Q: The target is a LytTr DNA-binding domain-containing protein from Paenibacillus.

Target sequence: MNAAERERNVYEEFDVVRDILYFRVGAHHLVSFHGRNYNIKRRMSADQIRKLTADAHFFKVSSDCYVNLGKVDAIRDGIVVFRVPGADGKQIVISRRKRNQLQTLLQNRNQGTAS

Starting minibinder: DVLEKIEELKEIFEKNGYEATIKDEKDSITLTATRTKGDIENTFFLKVPKSAKSVWLYTPDGKAYRIPLN

Backbone model:
Amino acid sequence: MNAAERERNVYEEFDVVRDILYFRVGAHHLVSFHGRNYNIKRRMSADQIRKLTADAHFFKVSSDCYVNLGKVDAIRDGIVVFRVPGADGKQIVISRRKRNQLQTLLQNRNQGTAS
Amino acid sequence: DVLEKIEELKEIFEKNGYEATIKDEKDSITLTATRTKGDIENTFFLKVPKSAKSVWLYTPDGKAYRIPLN
């Protein structure tokens, strides 16, 4: 089985919460979704973007970048580290204030019923 | 060899409408394959060490494919 034969299924059928490491909201309603070996750019309505950016599974690390809390492993040297290697090798830099917020969320995620 | 296997994968992507390129570097090989369908641009990329015995290709439908390189 090769990945090219699965093109008939249209790659727009992805599960954002399950599979996407992070997304960026660009100009002209263009959103890029970054998976392990792929990134998908698609145009979305303003309403779709509002719902996406308000989703509690994602945390806003910068003006345009939202990371999947379930996929984050750690923050090292001001950079978000995912549980699996990032899709394009680019590093997601996070400010000190956002880092503290994200670290708190990750701690609560790992505590289960105690949180 | 790793380059030969990645060239085969590039050809498969091209047969399926992707514009694909290979970047052959000192210690690694990178395949990038991009296709636009309507309002969606999908890009696959694989960066593999030249010493690698296999690589995993993860696809948006949630599946993973192991590609032997050696």

A: All structures and binding effects here are model predictions, and experiments might show something different.

Q: What happens when binder Phe45 goes to Gln?

A: Phe45, on the binder's third strand, makes a backbone hydrogen bond with target Asn37 and rests against target Tyr38 and Asp88. Predicted binding is essentially unchanged, so the starting design remains the parent sequence. Gln keeps the bond but loses the packing, while binder Lys37 gains contact with target Tyr11. The backbone seems to matter more here than the ring.

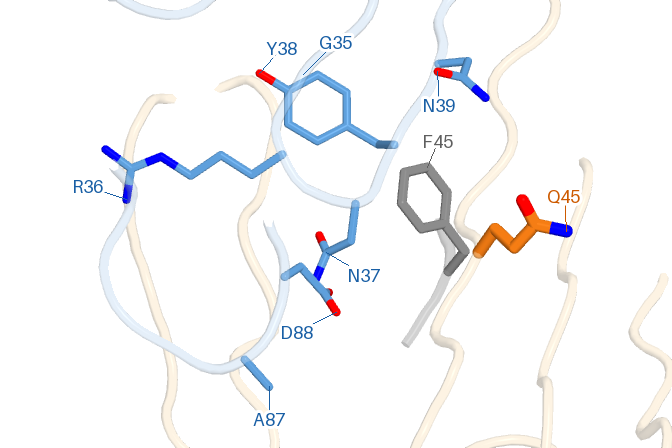
Binder Phe45 to Gln near target Asn37, Tyr38 and Asp88, with the old side chain gray, the new one orange and target residues blue. In every panel, a dashed line is a polar contact in that particular model; the text follows the consensus of the predictions, so the two can differ.

Q: And Phe45 to Lys, putting a charge in place of that ring?

A: Computed binding again holds level, and the edit is not kept. The binder shifts on the target, yet the backbone bond to target Asn37 survives, plausibly because it needs no particular side chain.

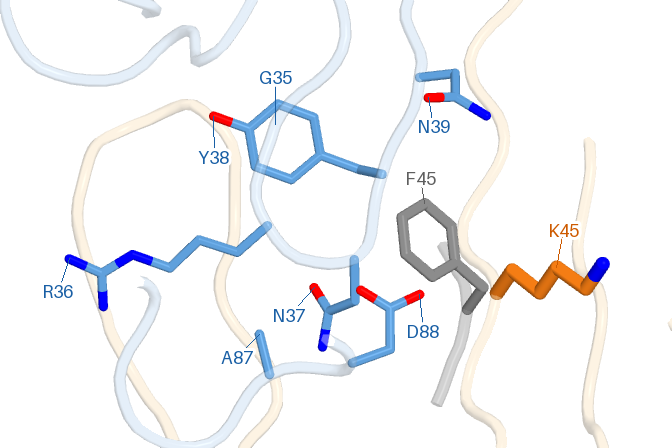
Binder Phe45 to Lys beside target Asn37, Tyr38 and Asp88.

Q: What about the next binder residue, Leu46 to Lys?

A: Leu46 lies against target Asn37. The edit is predicted to impair binding and is dropped. The mutant has no reliable placement on the target, so its contacts cannot be read; a charge may be poorly tolerated at this hydrophobic strand position.

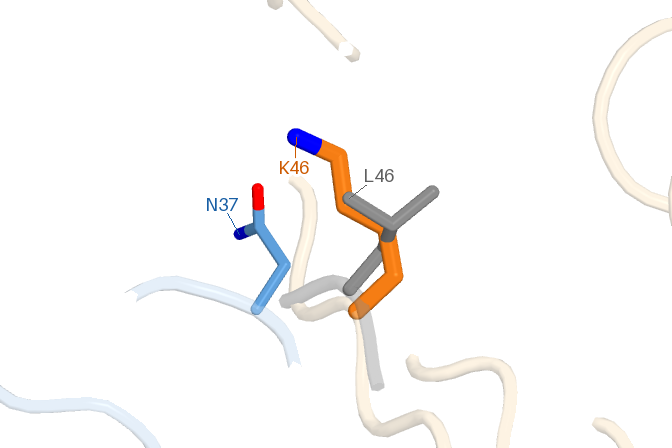
Binder Leu46 to Lys near target Asn37, with the mutant overlaid on the parent's pose.

Q: Suppose the binder takes Tyr18 to Phe, Thr30 to His, Lys37 to Ile and Phe44 to Tyr together.

A: Of these, only Phe44, on the third strand, has a steady partner, target Tyr38. The result is a predicted gain, and this mutant becomes the parent sequence. Tyr44 keeps that contact, and Ile37, on the second strand, now meets Ala4 and Glu7 of a target helix. Binder Phe18 and His30 make no lasting contact. The added packing may explain the gain, though no edit is isolated.

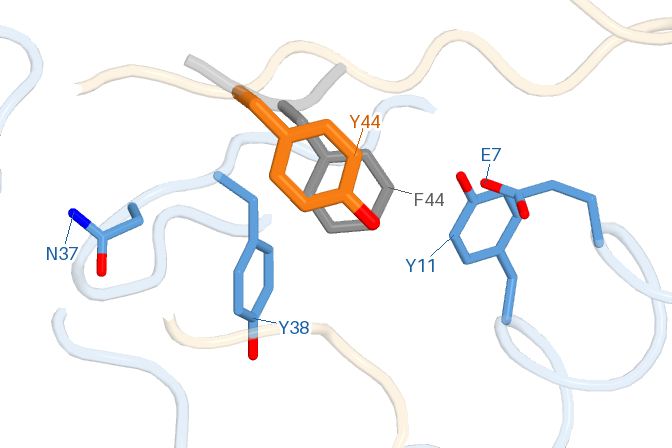
Binder Phe44 to Tyr with target Glu7, Tyr11, Asn37 and Tyr38.

Q: How does binder Asn42 to Ile fare?

A: Asn42, on the third strand, hydrogen bonds to target Glu7 and Tyr11 and leans on the Tyr11 ring. Predicted binding is much stronger, and the edit joins the parent sequence. Ile gives up the hydrogen bonds and nestles among target Tyr11, Tyr38 and Ile40. This patch is largely hydrophobic, so a branched nonpolar side chain probably suits it better than an amide, which is costly to remove from water.

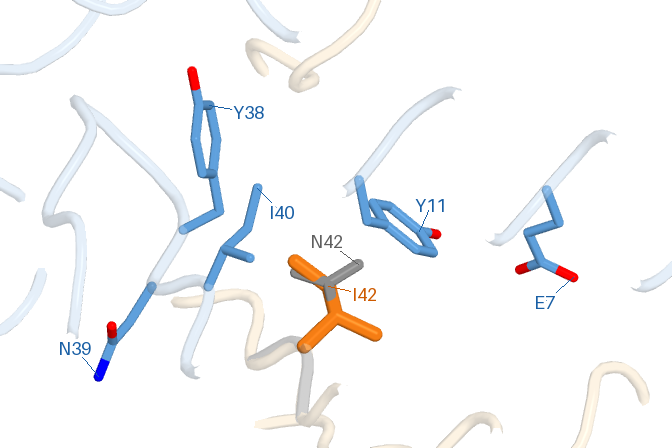
Binder Asn42 to Ile among target Glu7, Tyr11, Tyr38 and Ile40.

Q: What of Thr43 to Phe with Leu57 to Gln in the binder?

A: Thr43 pairs its backbone with target Asn39, while Leu57, on the fourth strand, only grazes target Asn37. The calculation strongly disfavors the pair, and neither is kept. No dependable bound arrangement emerges. A bulky ring might disturb strand pairing, or a polar residue at 57 might unsettle the fold.

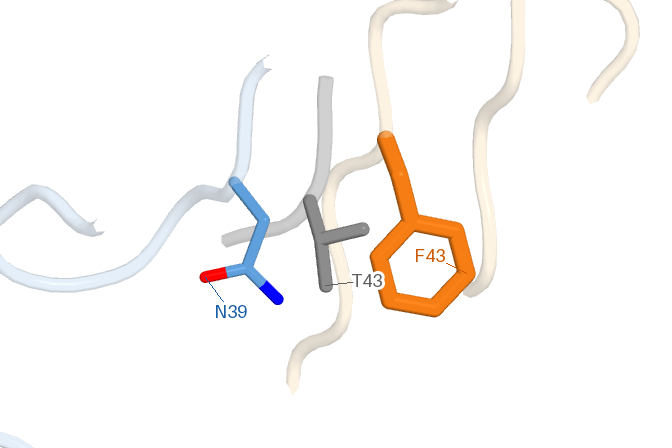
Binder Thr43 to Phe opposite target Asn39.

Q: Take binder Arg35 to Ser, Glu41 to Gln, Phe45 to Leu and Leu46 to Ile. What follows?

A: Arg35, on the second strand, forms a salt bridge with target Glu7, and Glu41, on the third, with target Lys41. Phe45 covers target Tyr38, Asn39 and Asp88, and Leu46 brushes target Asn37. Computed binding goes down, so the parent sequence stands. The backbone bonds persist, but the salt bridges and the Phe45 packing disappear. Since position 45 tolerates earlier edits, the lost charge pairs are a plausible cause.

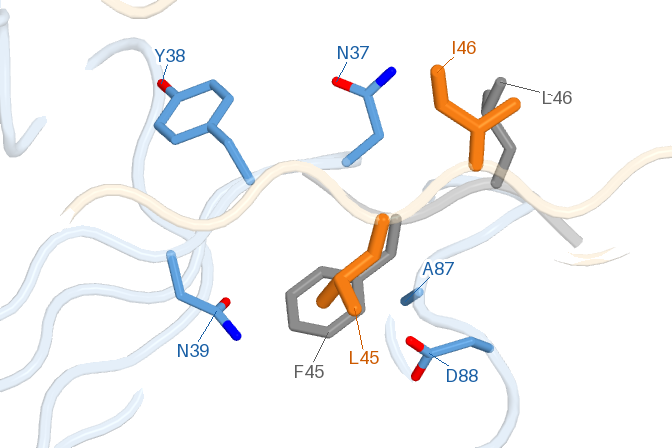
Binder Phe45 to Leu and Leu46 to Ile near target Asn37, Tyr38, Asn39 and Asp88.

Q: And binder Ile42 to Tyr with Leu57 to Met?

A: Ile42 sits among target Tyr11, Tyr38 and Ile40, and Leu57 skims target Asn37. This is a predicted loss, and the mutant is set aside. Met57 still skims its partner, but Tyr42 retains only target Ile40, and binder Arg35 and Ile37 let go of target Glu7. The ring may be too large for the patch, although Met57 could contribute.

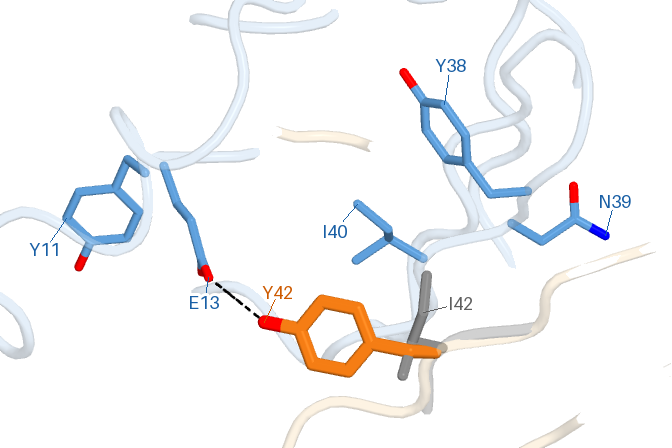
Binder Ile42 to Tyr with target Tyr11, Tyr38 and Ile40.

Q: What do binder Arg35 to Met, Ile37 to Thr, Glu41 to Asp and Tyr58 to Glu do?

A: Arg35 and Glu41 hold their salt bridges, Ile37 touches target Glu7 and Tyr11, and Tyr58, on the fourth strand, lies along target Arg36. Predicted binding is far weaker, and the edits are discarded. Those salt bridges vanish and Thr37 moves to target Arg8. Glu58 pairs with target Arg36 but also approaches the like-charged target Asp19. Repulsion and lost contacts probably outweigh the new ones, including a hydrogen bond from binder Tyr44 to target Tyr11.

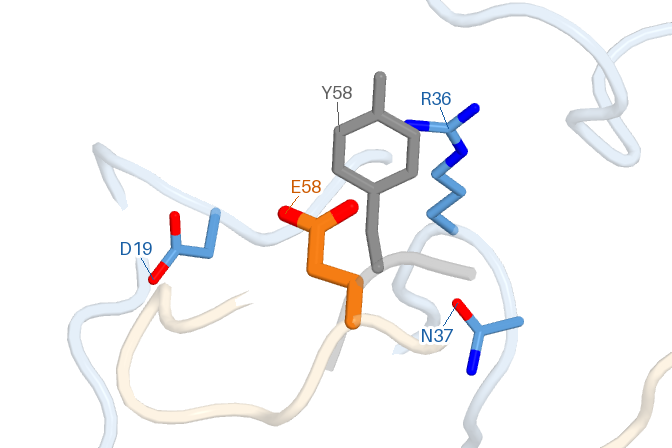
Binder Tyr58 to Glu near target Asp19, Arg36 and Asn37.

Q: How about binder Thr43 to Pro alone?

A: Thr43 supplies the backbone hydrogen bond with target Asn39. A large predicted loss follows, and Thr stays. The mutant finds no convincing pose. Proline lacks a backbone amide hydrogen and fits poorly within strands, so it likely breaks the pairing between the proteins.

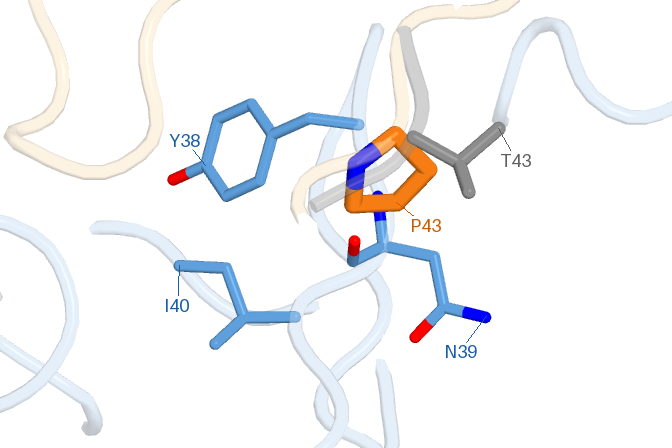
Binder Thr43 to Pro, overlaid on the parent's pose, beside target Tyr38, Asn39 and Ile40.

Q: What if the binder combines Arg35 to Val, Tyr44 to Gln, Phe45 to Met and Pro60 to Val?

A: Arg35 pairs with target Glu7, both aromatic residues contact target Tyr38, and Pro60, in a loop, rests on target Tyr11, Tyr38 and Ile40. Computed binding drops sharply, leaving the parent sequence in place. The salt bridge goes, Gln44 makes only glancing contacts, and Met45 loses target Asp88. Val60 trades target Tyr11 for Glu7 and Val10. Poorer coverage of the target's tyrosines may be part of the cost.

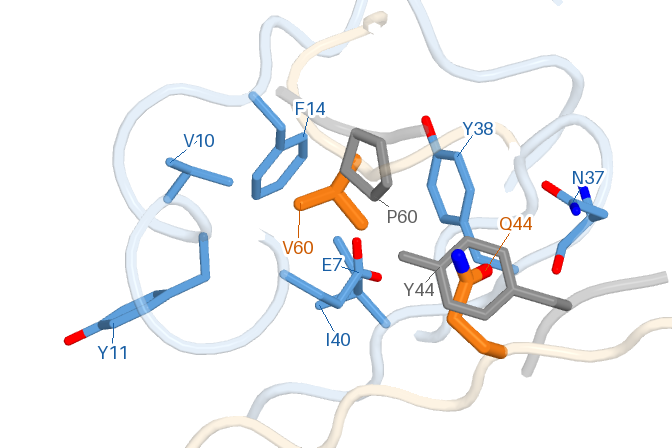
Binder Pro60 to Val and Tyr44 to Gln around target Glu7, Val10, Tyr11, Tyr38 and Ile40.

Q: And binder Leu57 to Lys with Pro60 to Ala?

A: Leu57 hardly reaches target Asn37, whereas Pro60 covers the hydrophobic patch. This mutant is heavily disfavored by the calculation and is not kept. Ala60 only brushes target Arg8, Asn9 and Val10, Lys57 has no steady partner, and the binder shifts, losing its hold on target Glu7. Either lost proline packing or a disturbed fold could be responsible.

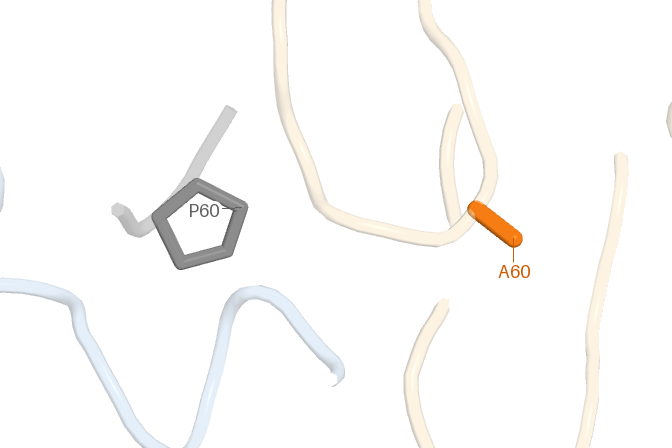
Binder Pro60 to Ala, with the old binder overlaid on the new pose and no target residue near enough to draw.

Q: What comes of binder Ile42 to Thr with Phe45 to Leu?

A: Ile42 fills the patch at target Tyr11, Tyr38 and Ile40, and Phe45 touches target Tyr38, Asn39 and Asp88. The pair is predicted to impair binding greatly and is dropped. The pose moves, Thr42 just grazes target Asn39 and Ile40, and Leu45 keeps only its backbone bond. Given the tolerance at 45, the smaller, more polar residue at 42 is the likelier cause.

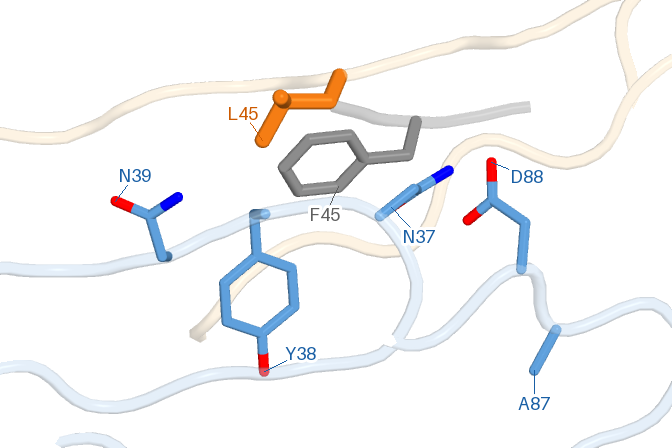
Binder Phe45 to Leu beside target Asn37, Tyr38, Asn39 and Asp88.

Q: How do binder Ile40 to Val and Glu41 to Trp compare with the parent sequence?

A: Binder Ile40 contacts target Arg8, Tyr11 and Glu12, and Glu41 holds target Lys41 by backbone and charge. Predicted binding is about the same, so nothing is carried forward. Val40 turns to target Arg42, while Trp41 keeps the backbone bond and lies against target Leu30 and Lys41. New packing may offset the missing salt bridge.

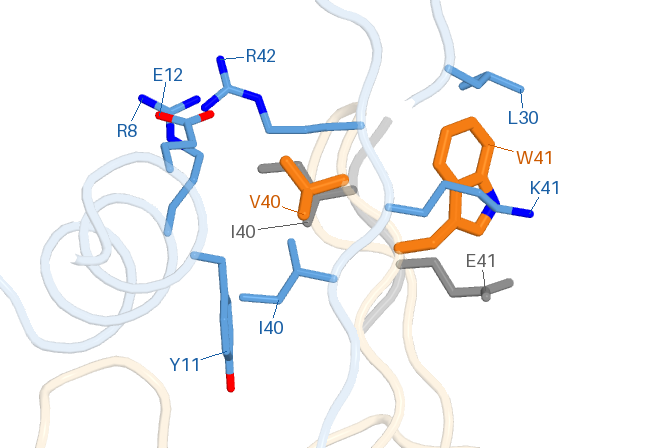
Binder Ile40 to Val and Glu41 to Trp with target Arg8, Tyr11, Glu12, Leu30, Lys41 and Arg42.

Q: What about Arg35 to Tyr and Leu46 to Tyr in the binder?

A: Arg35 bridges to target Glu7, and Leu46 lightly touches target Asn37. Computed binding goes far down, and both edits are rejected. Tyr35 has no stable contact and Tyr46 adds none, though binder Pro60 picks up target Phe14. Every mutant so far that replaces Arg35 fares worse, which suggests the salt bridge matters, but each also carries other edits.

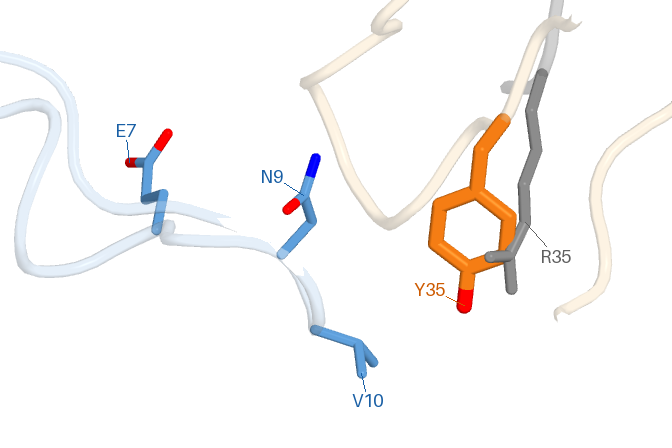
Binder Arg35 to Tyr near target Glu7, Asn9 and Val10.

Q: And binder Ile37 to Ala with Tyr58 to Ala?

A: Ile37 leans on target Glu7 and Tyr11, while Tyr58 contacts target Arg36 and has a backbone hydrogen bond with target Asn37. Predicted binding is weaker, so the parent sequence is retained. Ala58 preserves those contacts, but Ala37 no longer reaches the helix. That points tentatively to lost packing at 37.

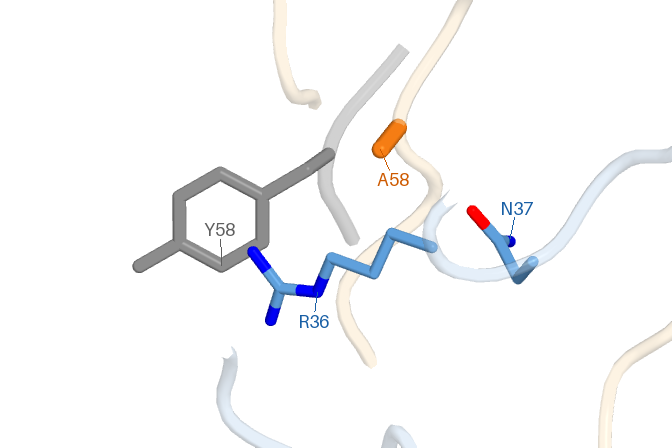
Binder Tyr58 to Ala beside target Arg36 and Asn37.

Q: What happens with binder Ile37 to Val and Gly38 to Tyr?

A: Ile37 touches target Glu7 and Tyr11, and Gly38, in the adjoining loop, scarcely meets target Arg8. The calculation favors this mutant, which becomes the parent sequence. Val37 contacts target Ala4, Glu7, Arg8 and Tyr11, and the binder's new Tyr38 lies across target Ala4, Glu5 and Arg8. Binder Asp39 also no longer sits near the like-charged target Glu12. Broader coverage of the helix probably helps, though the edits cannot be credited separately.

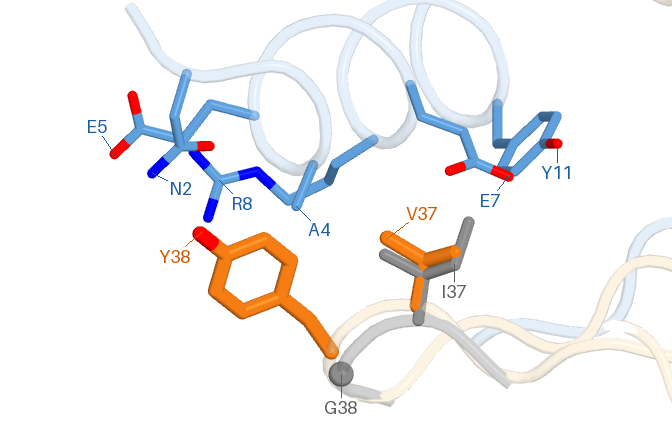
Binder Ile37 to Val and Gly38 to Tyr against target Ala4, Glu5, Glu7, Arg8 and Tyr11.

Q: In this setting, what does binder Phe45 to Arg do?

A: Phe45 now rests against target Asn37, Tyr38, Ala87 and Asp88. Computed binding hardly moves, and Phe stays. Arg keeps only the backbone bond to target Asn37, forming no salt bridge with target Asp88. Binder Trp56 and Tyr58 gain contacts with target Asn37. Again the side chain at 45 appears dispensable.

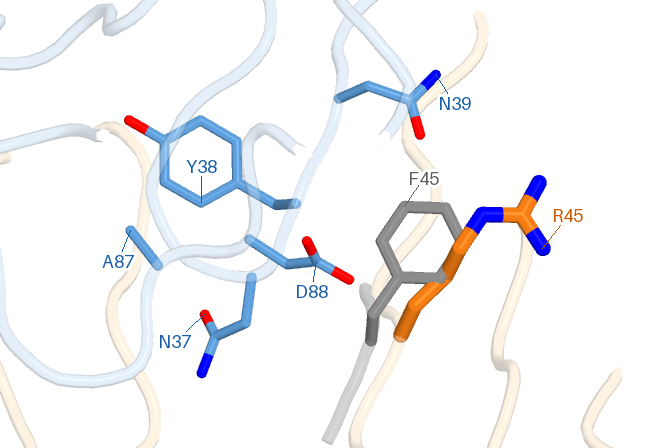
Binder Phe45 to Arg near target Asn37, Tyr38, Ala87 and Asp88.

Q: And binder Phe18 to Tyr with Leu57 to Gln?

A: Phe18, in a loop, just brushes target Glu7, as Leu57 does target Asn37. The predicted loss is large, and neither edit is kept. Tyr18 has no steady contact, Gln57 still grazes its partner, and binder Val37 loses target Ala4. These small changes do not explain the result. Every mutant replacing Leu57 fares worse, hinting at a role in the fold, but that position is never edited alone.

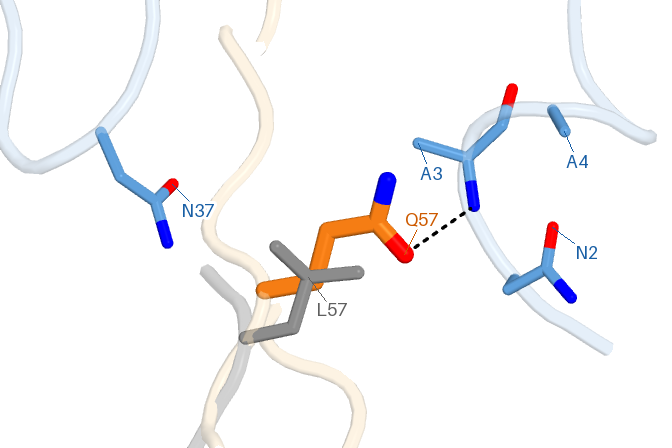
Binder Leu57 to Gln with target Asn2, Ala3, Ala4 and Asn37.

Q: Which design comes out best overall?

A: It is the one carrying Tyr18 to Phe, Thr30 to His, Lys37 to Val (by way of Ile), Gly38 to Tyr, Asn42 to Ile and Phe44 to Tyr. Its predicted binding is far stronger than the starting design's, and its interface is modelled with confidence.

Final sequence: DVLEKIEELKEIFEKNGFEATIKDEKDSIHLTATRTVYDIEITYFLKVPKSAKSVWLYTPDGKAYRIPLN

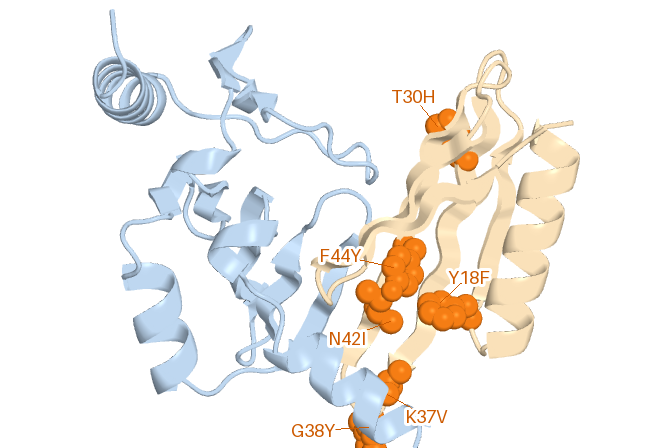
The whole final complex, with the target pale blue, the binder pale orange and side chains that differ from the start as orange spheres.

Q: So what does this target want from a binder?

A: The predictions favor a strand whose backbone at binder positions 41, 43 and 45 pairs with target Lys41, Asn39 and Asn37. The side chain at 45 can vary, and 41 accepts Trp alongside Val40. The clearest preference is for Ile at binder position 42, a branched hydrophobic residue that covers target Tyr11, Tyr38 and Ile40 together with binder Tyr44 and Pro60. Along the target helix, the favored binder has Val or Ile at 37, Tyr at 38 in combination with Val37, and Arg35 paired with target Glu7.

The predictions disfavor Pro at binder position 43 and Lys at 46. With less certainty, they also argue against polar or oversized residues at 42, an acid at 58 near target Asp19, and replacing binder Arg35, Leu57 or Pro60.